# A helical minibinder against a DUF2922 protein

The starting design is an 85-residue minibinder that lays its first helix across the target, a DUF2922 domain-containing protein from Bacillaceae.

Target sequence: MAKTLELQFDTRDNKPFSITLSDPVEPVNPAAIAAAMEAIIAQNCFTTSGGDVTAKKGARIVERNENEIVIS

Starting design: HRAARIVRQNAIIFIAKFMVNSQPNPEKGDMYEDEAEEALDDTADEFIERVEAAGDDDEAHEKIIEEQEDRLEDIVDEYLEKVMN

Backbone model:
């Protein structure tokens, strides 16, 4: 099953901004996630609708499952 | 330029991907982190030069970004393999 790691950030204007990483290795390490998010903030290369990325907000694993339904 | 910004964004995204996925072996992850970061940043510099050389050609920019993403994925896979072995 395909999973993604969603990194959620605060921005200058408090609008949501997130970055997704594909195929995260599990189990995740919260300290490693926090370090990666701080590196993203330090690079400061994202121009969001809410301004600069300012702080970590949270992280989650997202899994998408689909069941195809036959209609006829 | 928008394309150059995307190239730099991709570099940090893939650096973050390495940092997160190296956790099964954090000691080796730390050992290779500087080298992986340098390789990813050097690749970004190469692709930024290609974006600048292409001028305002949007199709060229899209191709350059796609090629960068493929190369970054290969680099991250190479360093993660070193961490895991």
């Amino acid at each position: 099953m395909a999973k993604t790691l969603e990194l959620q950030f605060d921005t200058r204007d408090n609008k949501p901004f997130s970055i997704t990483l594909s195929d995260p290795v599990e189990p995740v390490n919260p300290a490693a996630i926090a370090a990666a998010m701080e590196a993203i903030i330090a690079q400061n290369c994202f121009t969001t609708s809410g301004g600069d990325v300012t702080a970590k907000k949270g992280a989650r694993i997202v899994e998408r499952n689909e069941n195809e339904i036959v209609i006829s | 330029h928008r394309a150059a910004r995307i190239v730099r964004q991709n570099a940090i995204i893939f650096i973050a991907k390495f940092m997160v996925n190296s956790q099964p072996n954090p000691e080796k992850g730390d050992m290779y982190e500087d080298e992986a970061e340098e390789a990813l940043d050097d690749t970004a510099d190469e692709f930024i030069e290609r974006v600048e050389a292409a001028g305002d050609d949007d199709e060229a920019h899209e191709k350059i970004i796609e090629e960068q993403e493929d190369r970054l994925e290969d680099i991250v896979d190479e360093y993660l393999e070193k961490v895991m072995n």

Early in that helix, binder Gln9, Ile12 and Ile13 meet target Phe46. In the middle, binder Ala16, Met19 and Val20 face a largely nonpolar surface, while near the end, binder Asn21 and Pro24 lie against target Val25.

All structures and effects described here come from computation, with no experimental measurement. Each design is compared with the reference, the best design up to that point, which is initially the starting design.

## The middle of the binding helix

Design 1 puts leucine in place of binder Ala16, which packs against target Ile40. It ranks far worse, and no reliable complex is predicted. Alanine's methyl group probably sits where the surfaces come too close to admit leucine.

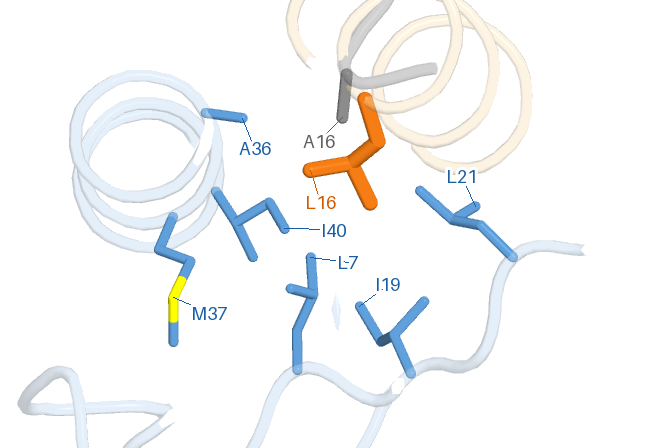
Leucine in place of binder Ala16 near target Leu21, Ala36 and Ile40, with the old side chain gray, the new one orange and target residues blue. Throughout, dashed lines are the polar contacts of just the one model drawn; the text follows the consensus of the predictions, so the two can differ.

Design 2 has phenylalanine in place of binder Ala16, beside target Ile40, and glutamine in place of Lys17, which hydrogen-bonds to target Ser22. The pair ranks far worse, with no dependable placement on the target. Crowding by the ring is a plausible cause, though the lysine edit may contribute.

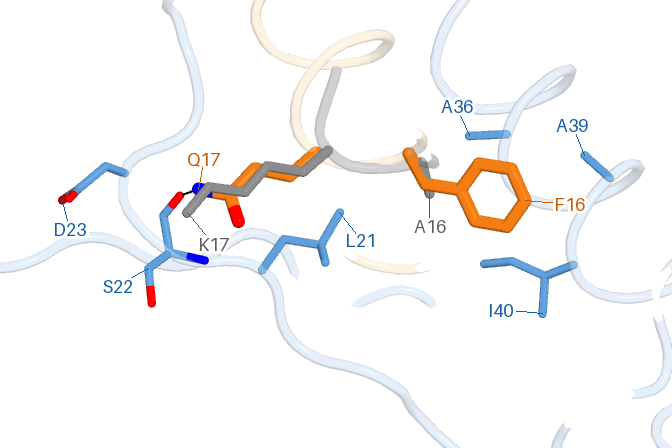
Phenylalanine at binder position 16 and glutamine at 17, with target Ser22, Ala36 and Ile40.

## Around target Cys45 and Phe46

Design 3 puts threonine in place of binder Ile12, which contacts target Ala39, Ile40, Gln43 and Phe46, and methionine in place of Pro24, which touches target Val25. The ranking hardly moves. Threonine keeps only Ile40 and Gln43, and methionine still meets Val25. New contacts, from binder Arg8 to target Cys45 and binder Asn21 to the target Asp23 backbone, may offset the loss.

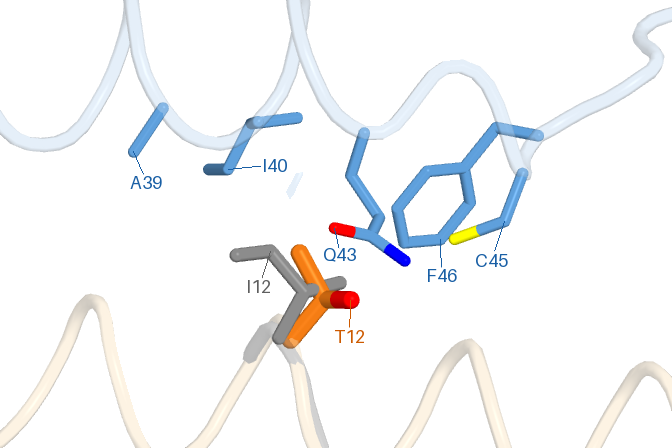
Threonine in place of binder Ile12, with target Ile40, Gln43 and Phe46.

In design 4, isoleucine stands in place of binder Arg5, which only grazes target Cys45 and Thr47. It ranks about level with the reference. Isoleucine merely brushes Cys45, so this peripheral position seems to contribute little with either residue.

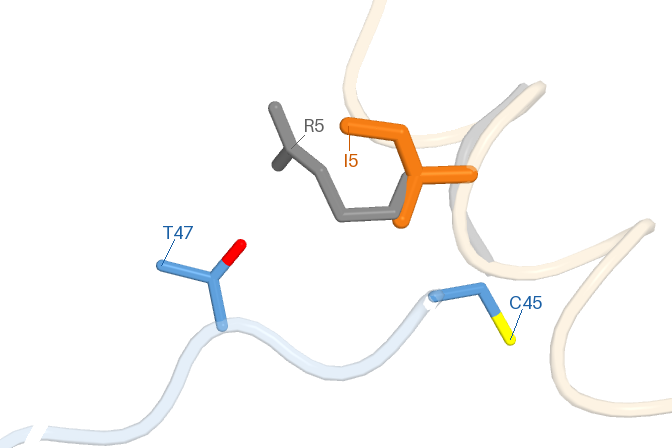
Isoleucine in place of binder Arg5, with target Cys45 and Thr47.

Design 5 combines tryptophan in place of that same Arg5 with phenylalanine in place of binder Ile12, the neighbor of target Ile40 and Phe46. This ranks far worse, and the predicted arrangement is uncertain. A rigid ring may fit poorly at the enclosed position 12, but tryptophan could also be responsible.

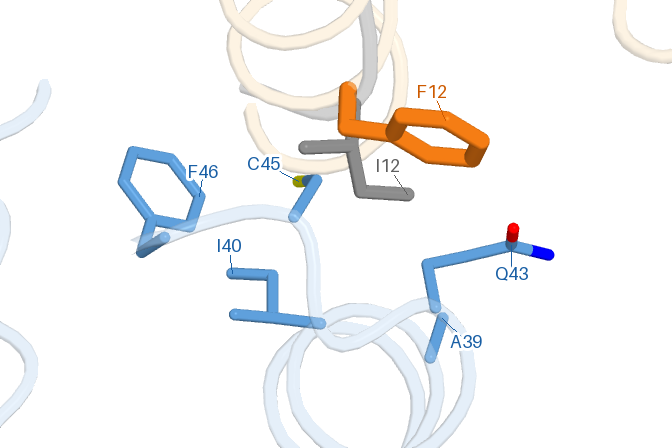
Phenylalanine in place of binder Ile12, with target Ala39, Ile40 and Phe46.

Binder Gln9 packs against target Cys45 and Phe46 and hydrogen-bonds to the Cys45 backbone. Design 6 has glutamate in place of Gln9 and valine in place of Ile12, beside the same Phe46. The ranking is essentially unchanged. Glutamate keeps only Phe46, while valine trades target Ala39 for Cys45. Binder Lys17 and Asn21 gain hydrogen bonds to the target backbone, perhaps compensating.

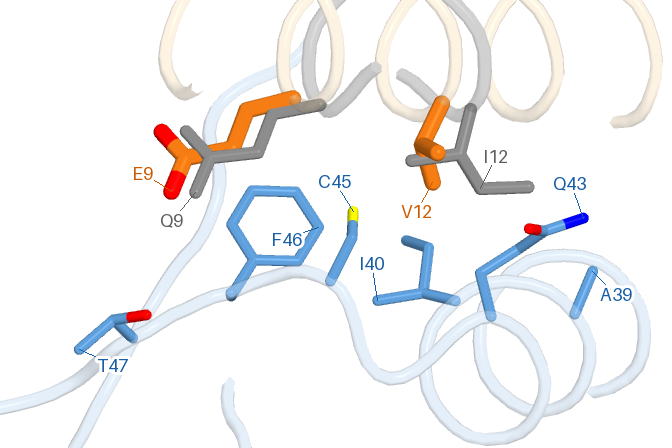
Glutamate at binder position 9 and valine at 12, with target Ile40, Cys45 and Phe46.

## From target Ile40 to the Val25 loop

Design 7 puts serine in place of binder Ala16, next to target Ile40, and threonine in place of Asn21, which packs against target Val25 and hydrogen-bonds to its backbone. It ranks worse. Serine makes only glancing contacts, threonine loses the hydrogen bond, and binder Gln23 and Pro24 lose their packing. Both a hydroxyl in nonpolar surroundings and the missing bond could be costly.

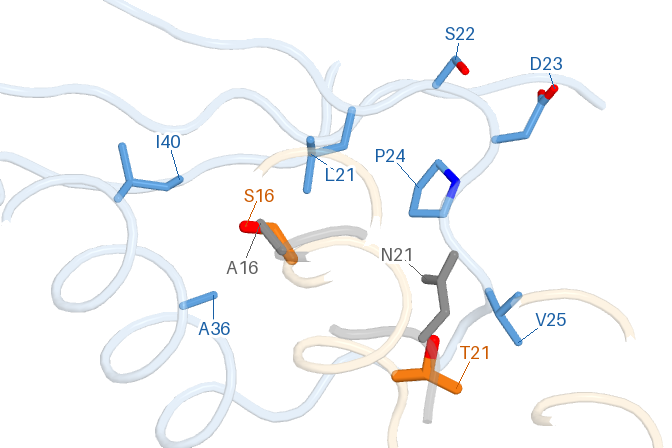
Serine at binder position 16 and threonine at 21, with target Val25, Ala36 and Ile40.

Design 8 carries methionine in place of binder Gln9, the partner of target Cys45, and valine in place of Ala16, against target Ile40. The result ranks far worse and yields no trustworthy complex. Methionine cannot replace the amide's hydrogen bond, and even valine may be too wide for position 16.

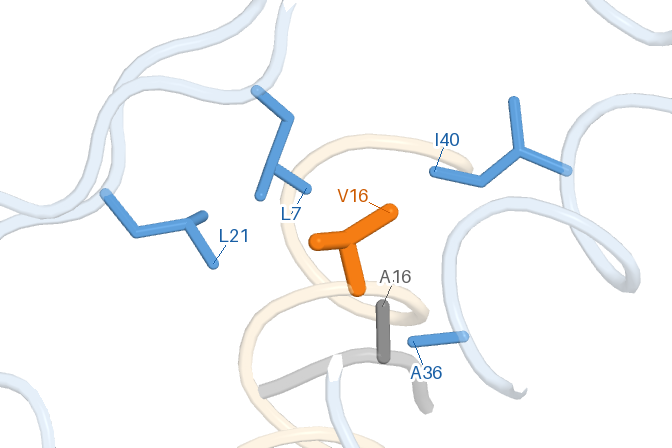
Valine in place of binder Ala16, with target Leu7, Leu21 and Ile40.

Design 9 puts aspartate in place of binder Asn21 and alanine in place of Pro24. Both old residues touch target Val25, with asparagine also bonding to its backbone. This design ranks better and becomes the reference, carrying both edits forward.

Those contacts all persist. Binder Arg8 now reaches target Cys45, and binder Lys17 shifts its hydrogen bond to the backbone of target Ser22. Aspartate is a good acceptor for a backbone NH, and alanine may let the helix end settle differently, but neither edit is tested alone.

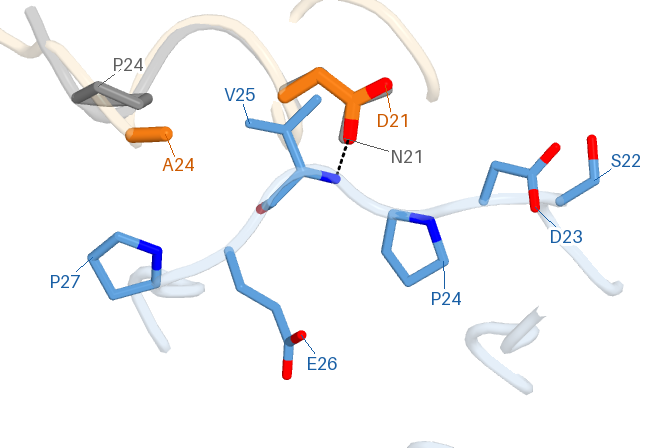
Aspartate at binder position 21 and alanine at 24, with target Asp23, Val25 and Pro27.

## The nonpolar face and its borders

Design 10 has asparagine in place of binder Gln9, which bonds to target Cys45, and methionine in place of Ile13, which rests on target Phe46. It ranks worse. Methionine adds target Ile19, but asparagine loses the hydrogen bond and binder Arg8 leaves Cys45. The shorter amide may not reach, although design 6 gives up that bond without a net penalty.

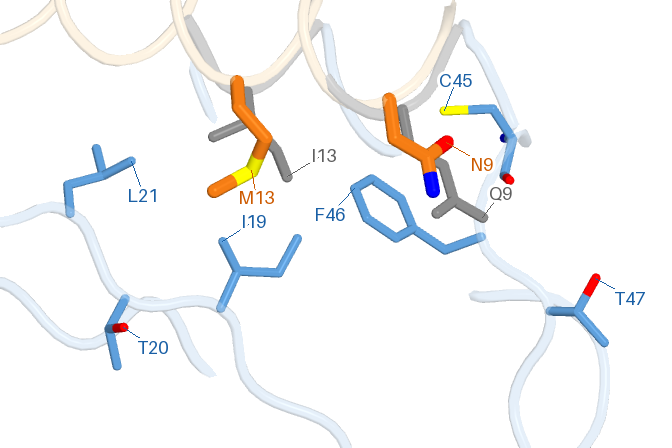
Asparagine at binder position 9 and methionine at 13, with target Ile19, Cys45 and Phe46.

The edit in design 11 is tyrosine in place of binder Val20, which in the reference contacts target Leu5 and Ile33. The design ranks worse. Tyrosine keeps both, adds target Pro24, Val25 and Ala32, and hydrogen-bonds to the backbone at Val25 and Asn29. However, binder Ile12 loses target Ala39, and binder Gln23 no longer packs against target Asn29. The ring may win its contacts by unsettling the rest of the helix.

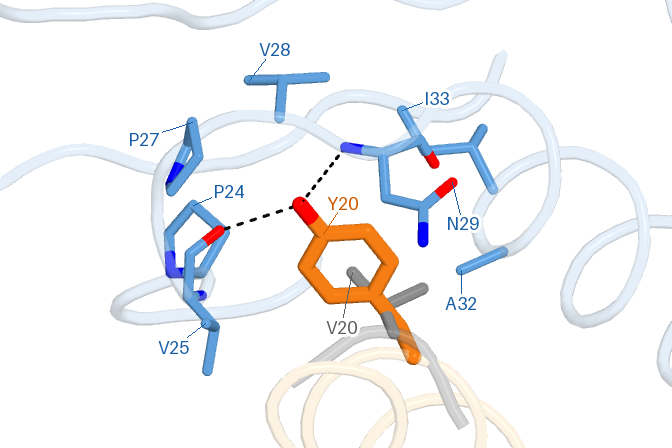
Tyrosine in place of binder Val20, with target Val25, Asn29 and Ile33.

Design 12 puts tyrosine in place of binder Ala16, facing target Ile40, and tryptophan in place of Met19, which covers target Ala35 and Ala36. Together they rank far worse. Tryptophan retains both alanines, and tyrosine spreads over target Ala36, Ala39, Ile40 and Gln43, hydrogen-bonding to the last. Binder Arg8 and Gln9 stop packing against target Cys45, suggesting that the added bulk displaces the helix.

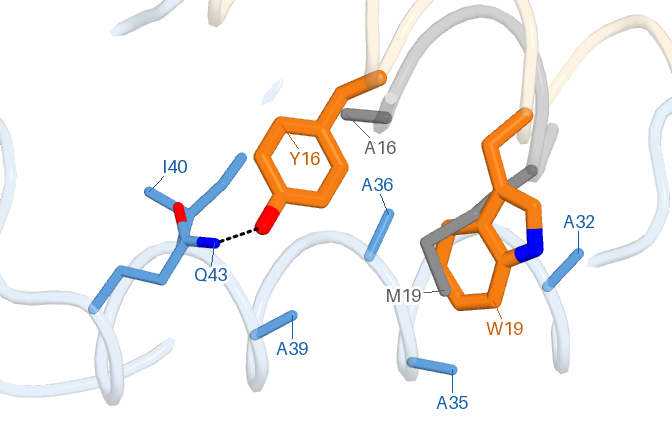
Tyrosine at binder position 16 and tryptophan at 19, with target Ala36, Ile40 and Gln43.

In design 13, tryptophan goes in place of binder Ile12, among target Ala39, Ile40, Gln43 and Phe46, and histidine in place of Ala24, beside target Val25. A worse ranking follows. Histidine keeps Val25, but tryptophan touches only Gln43 and Cys45, apparently too large for isoleucine's nonpolar niche.

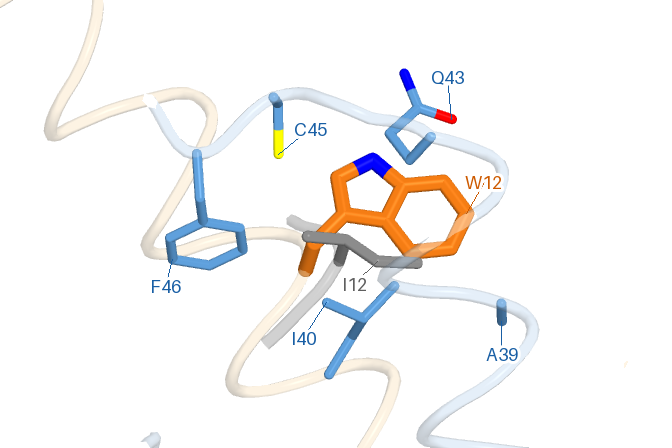
Tryptophan in place of binder Ile12, with target Ile40, Gln43, Cys45 and Phe46.

Design 14 pairs leucine in place of binder Ala16, against target Ile40, with methionine in place of Ala24, against target Val25. It ranks far worse. Both contacts remain and leucine adds target Ala36, yet binder Arg8 and Gln9 lose their packing on target Cys45. Leucine is the likelier cause, given its effect alone in design 1.

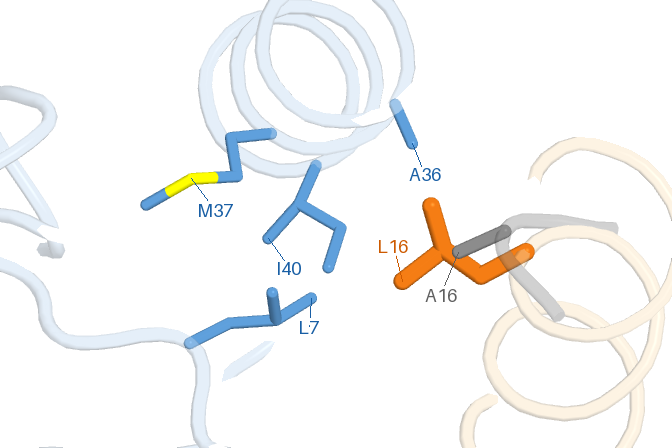
Leucine in place of binder Ala16, with target Leu7, Ala36 and Ile40.

Design 15 has methionine in place of binder Lys17, which bonds to the target Ser22 backbone, and histidine in place of Ala24, next to target Val25. This combination ranks worse. Histidine still touches Val25, whereas methionine only skims target Leu21. Losing lysine's hydrogen-bond donor may matter, though histidine also appears in the lower-ranked design 13.

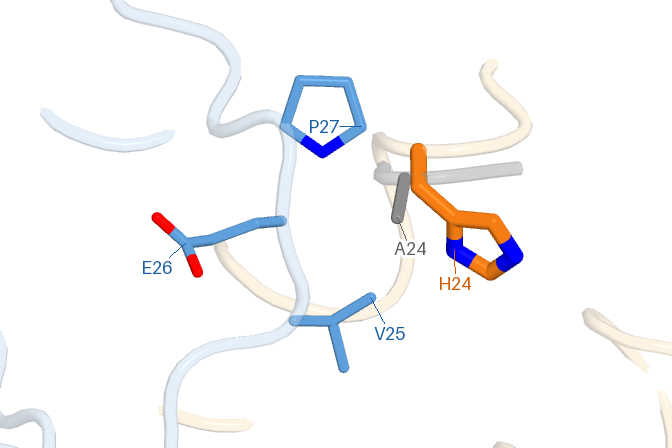
Histidine in place of binder Ala24, with target Val25, Glu26 and Pro27.

Design 16 puts glutamate in place of binder Ile13, which lies on target Phe46, and proline in place of Ala16, which lies on target Ile40. It ranks far worse, with no convincing bound position. Either edit could explain this: glutamate brings charge to a nonpolar patch, and proline disrupts the hydrogen bonding within a helix.

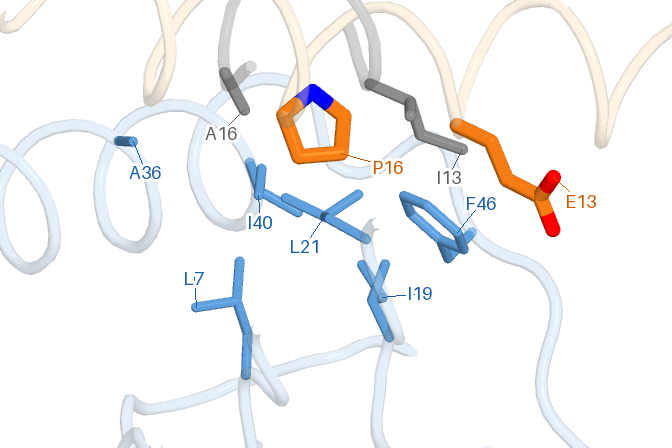
Glutamate at binder position 13 and proline at 16, with target Ile19, Ile40 and Phe46.

## Target Val25 and the neighboring strands

Design 17 has histidine in place of Met84, which lies in the binder's third helix and just brushes target Val25. It ranks better, so His84 joins the reference. Histidine touches Val25 just as lightly, and the contacts do not account for the gain.

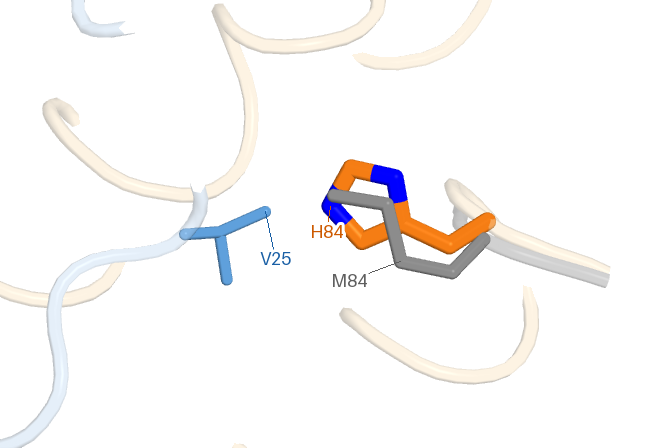
Histidine in place of binder Met84, with target Val25.

Design 18 puts valine in place of binder Lys17, now bonded to the backbone of target Ser22 and Asp23, and glutamate in place of Asp21, bonded to that of target Val25. The pair ranks far worse. Valine packs against target Leu21 and glutamate against Val25, but the hydrogen bonds vanish. Valine has no side-chain donor, and glutamate is probably too long for aspartate's geometry.

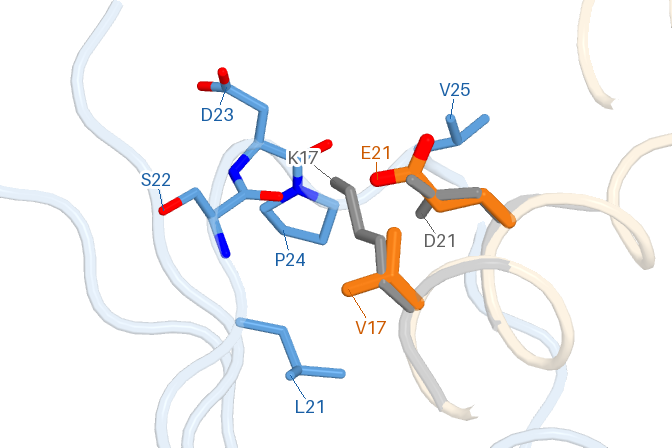
Valine at binder position 17 and glutamate at 21, with target Ser22, Asp23 and Val25.

Design 19 combines isoleucine in place of binder Val20, which contacts target Leu5 and Ile33, with arginine in place of Ala44, a second-helix residue without lasting target contact. It ranks better, and both edits are kept. Isoleucine holds those contacts and adds target Leu7 and Ala36, while arginine makes no consistent contact. The extra carbon plausibly fills spare room, although an indirect effect of arginine remains possible.

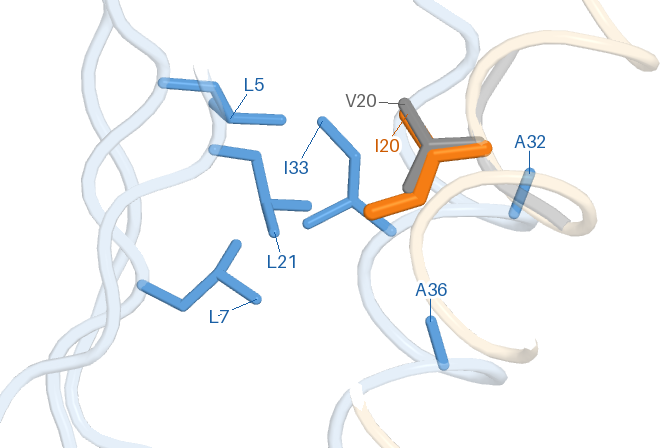
Isoleucine in place of binder Val20, with target Leu5, Leu7, Ile33 and Ala36.

## What this target wants from a binder

Design 19 is the best overall. It differs from the start by Ile20, Asp21, Ala24, Arg44 and His84, ranks far better, and has a confidently predicted interface.

Final design: HRAARIVRQNAIIFIAKFMIDSQANPEKGDMYEDEAEEALDDTRDEFIERVEAAGDDDEAHEKIIEEQEDRLEDIVDEYLEKVHN

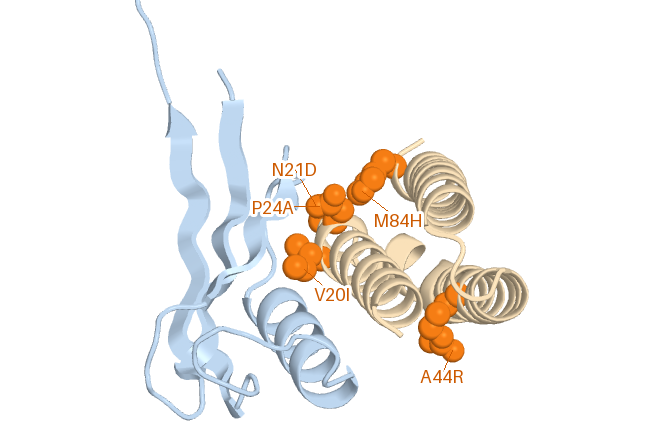
The final complex, with the target pale blue, the binder pale orange and side chains that differ from the start as orange spheres.

The predictions favor one closely seated helix with modest nonpolar side chains at its center. Binder position 16 is best left as alanine against target Ile40, since every design that changes it ranks worse. Isoleucine suits position 20, among target Leu5, Leu7, Ile33 and Ala36. The favored design also keeps Ile12 and Ile13 against target Phe46, and Met19 over target Ala35 and Ala36. Smaller residues at 12 appear tolerable in the pairs tested.

Around this core, the predictions favor polar side chains that reach the target's backbone: binder Gln9 to Cys45, Lys17 to Ser22 and Asp23, and Asp21 to Val25. Binder Ala24 and His84 also meet target Val25, though the reason for histidine's advantage is unclear.

The predictions disfavor aromatic rings at binder positions 12, 16 and 20, any extra bulk at 16, and combinations that remove the hydrogen bonds at 17 or 21. Additional contacts at one residue do not ensure a better fit for the whole helix.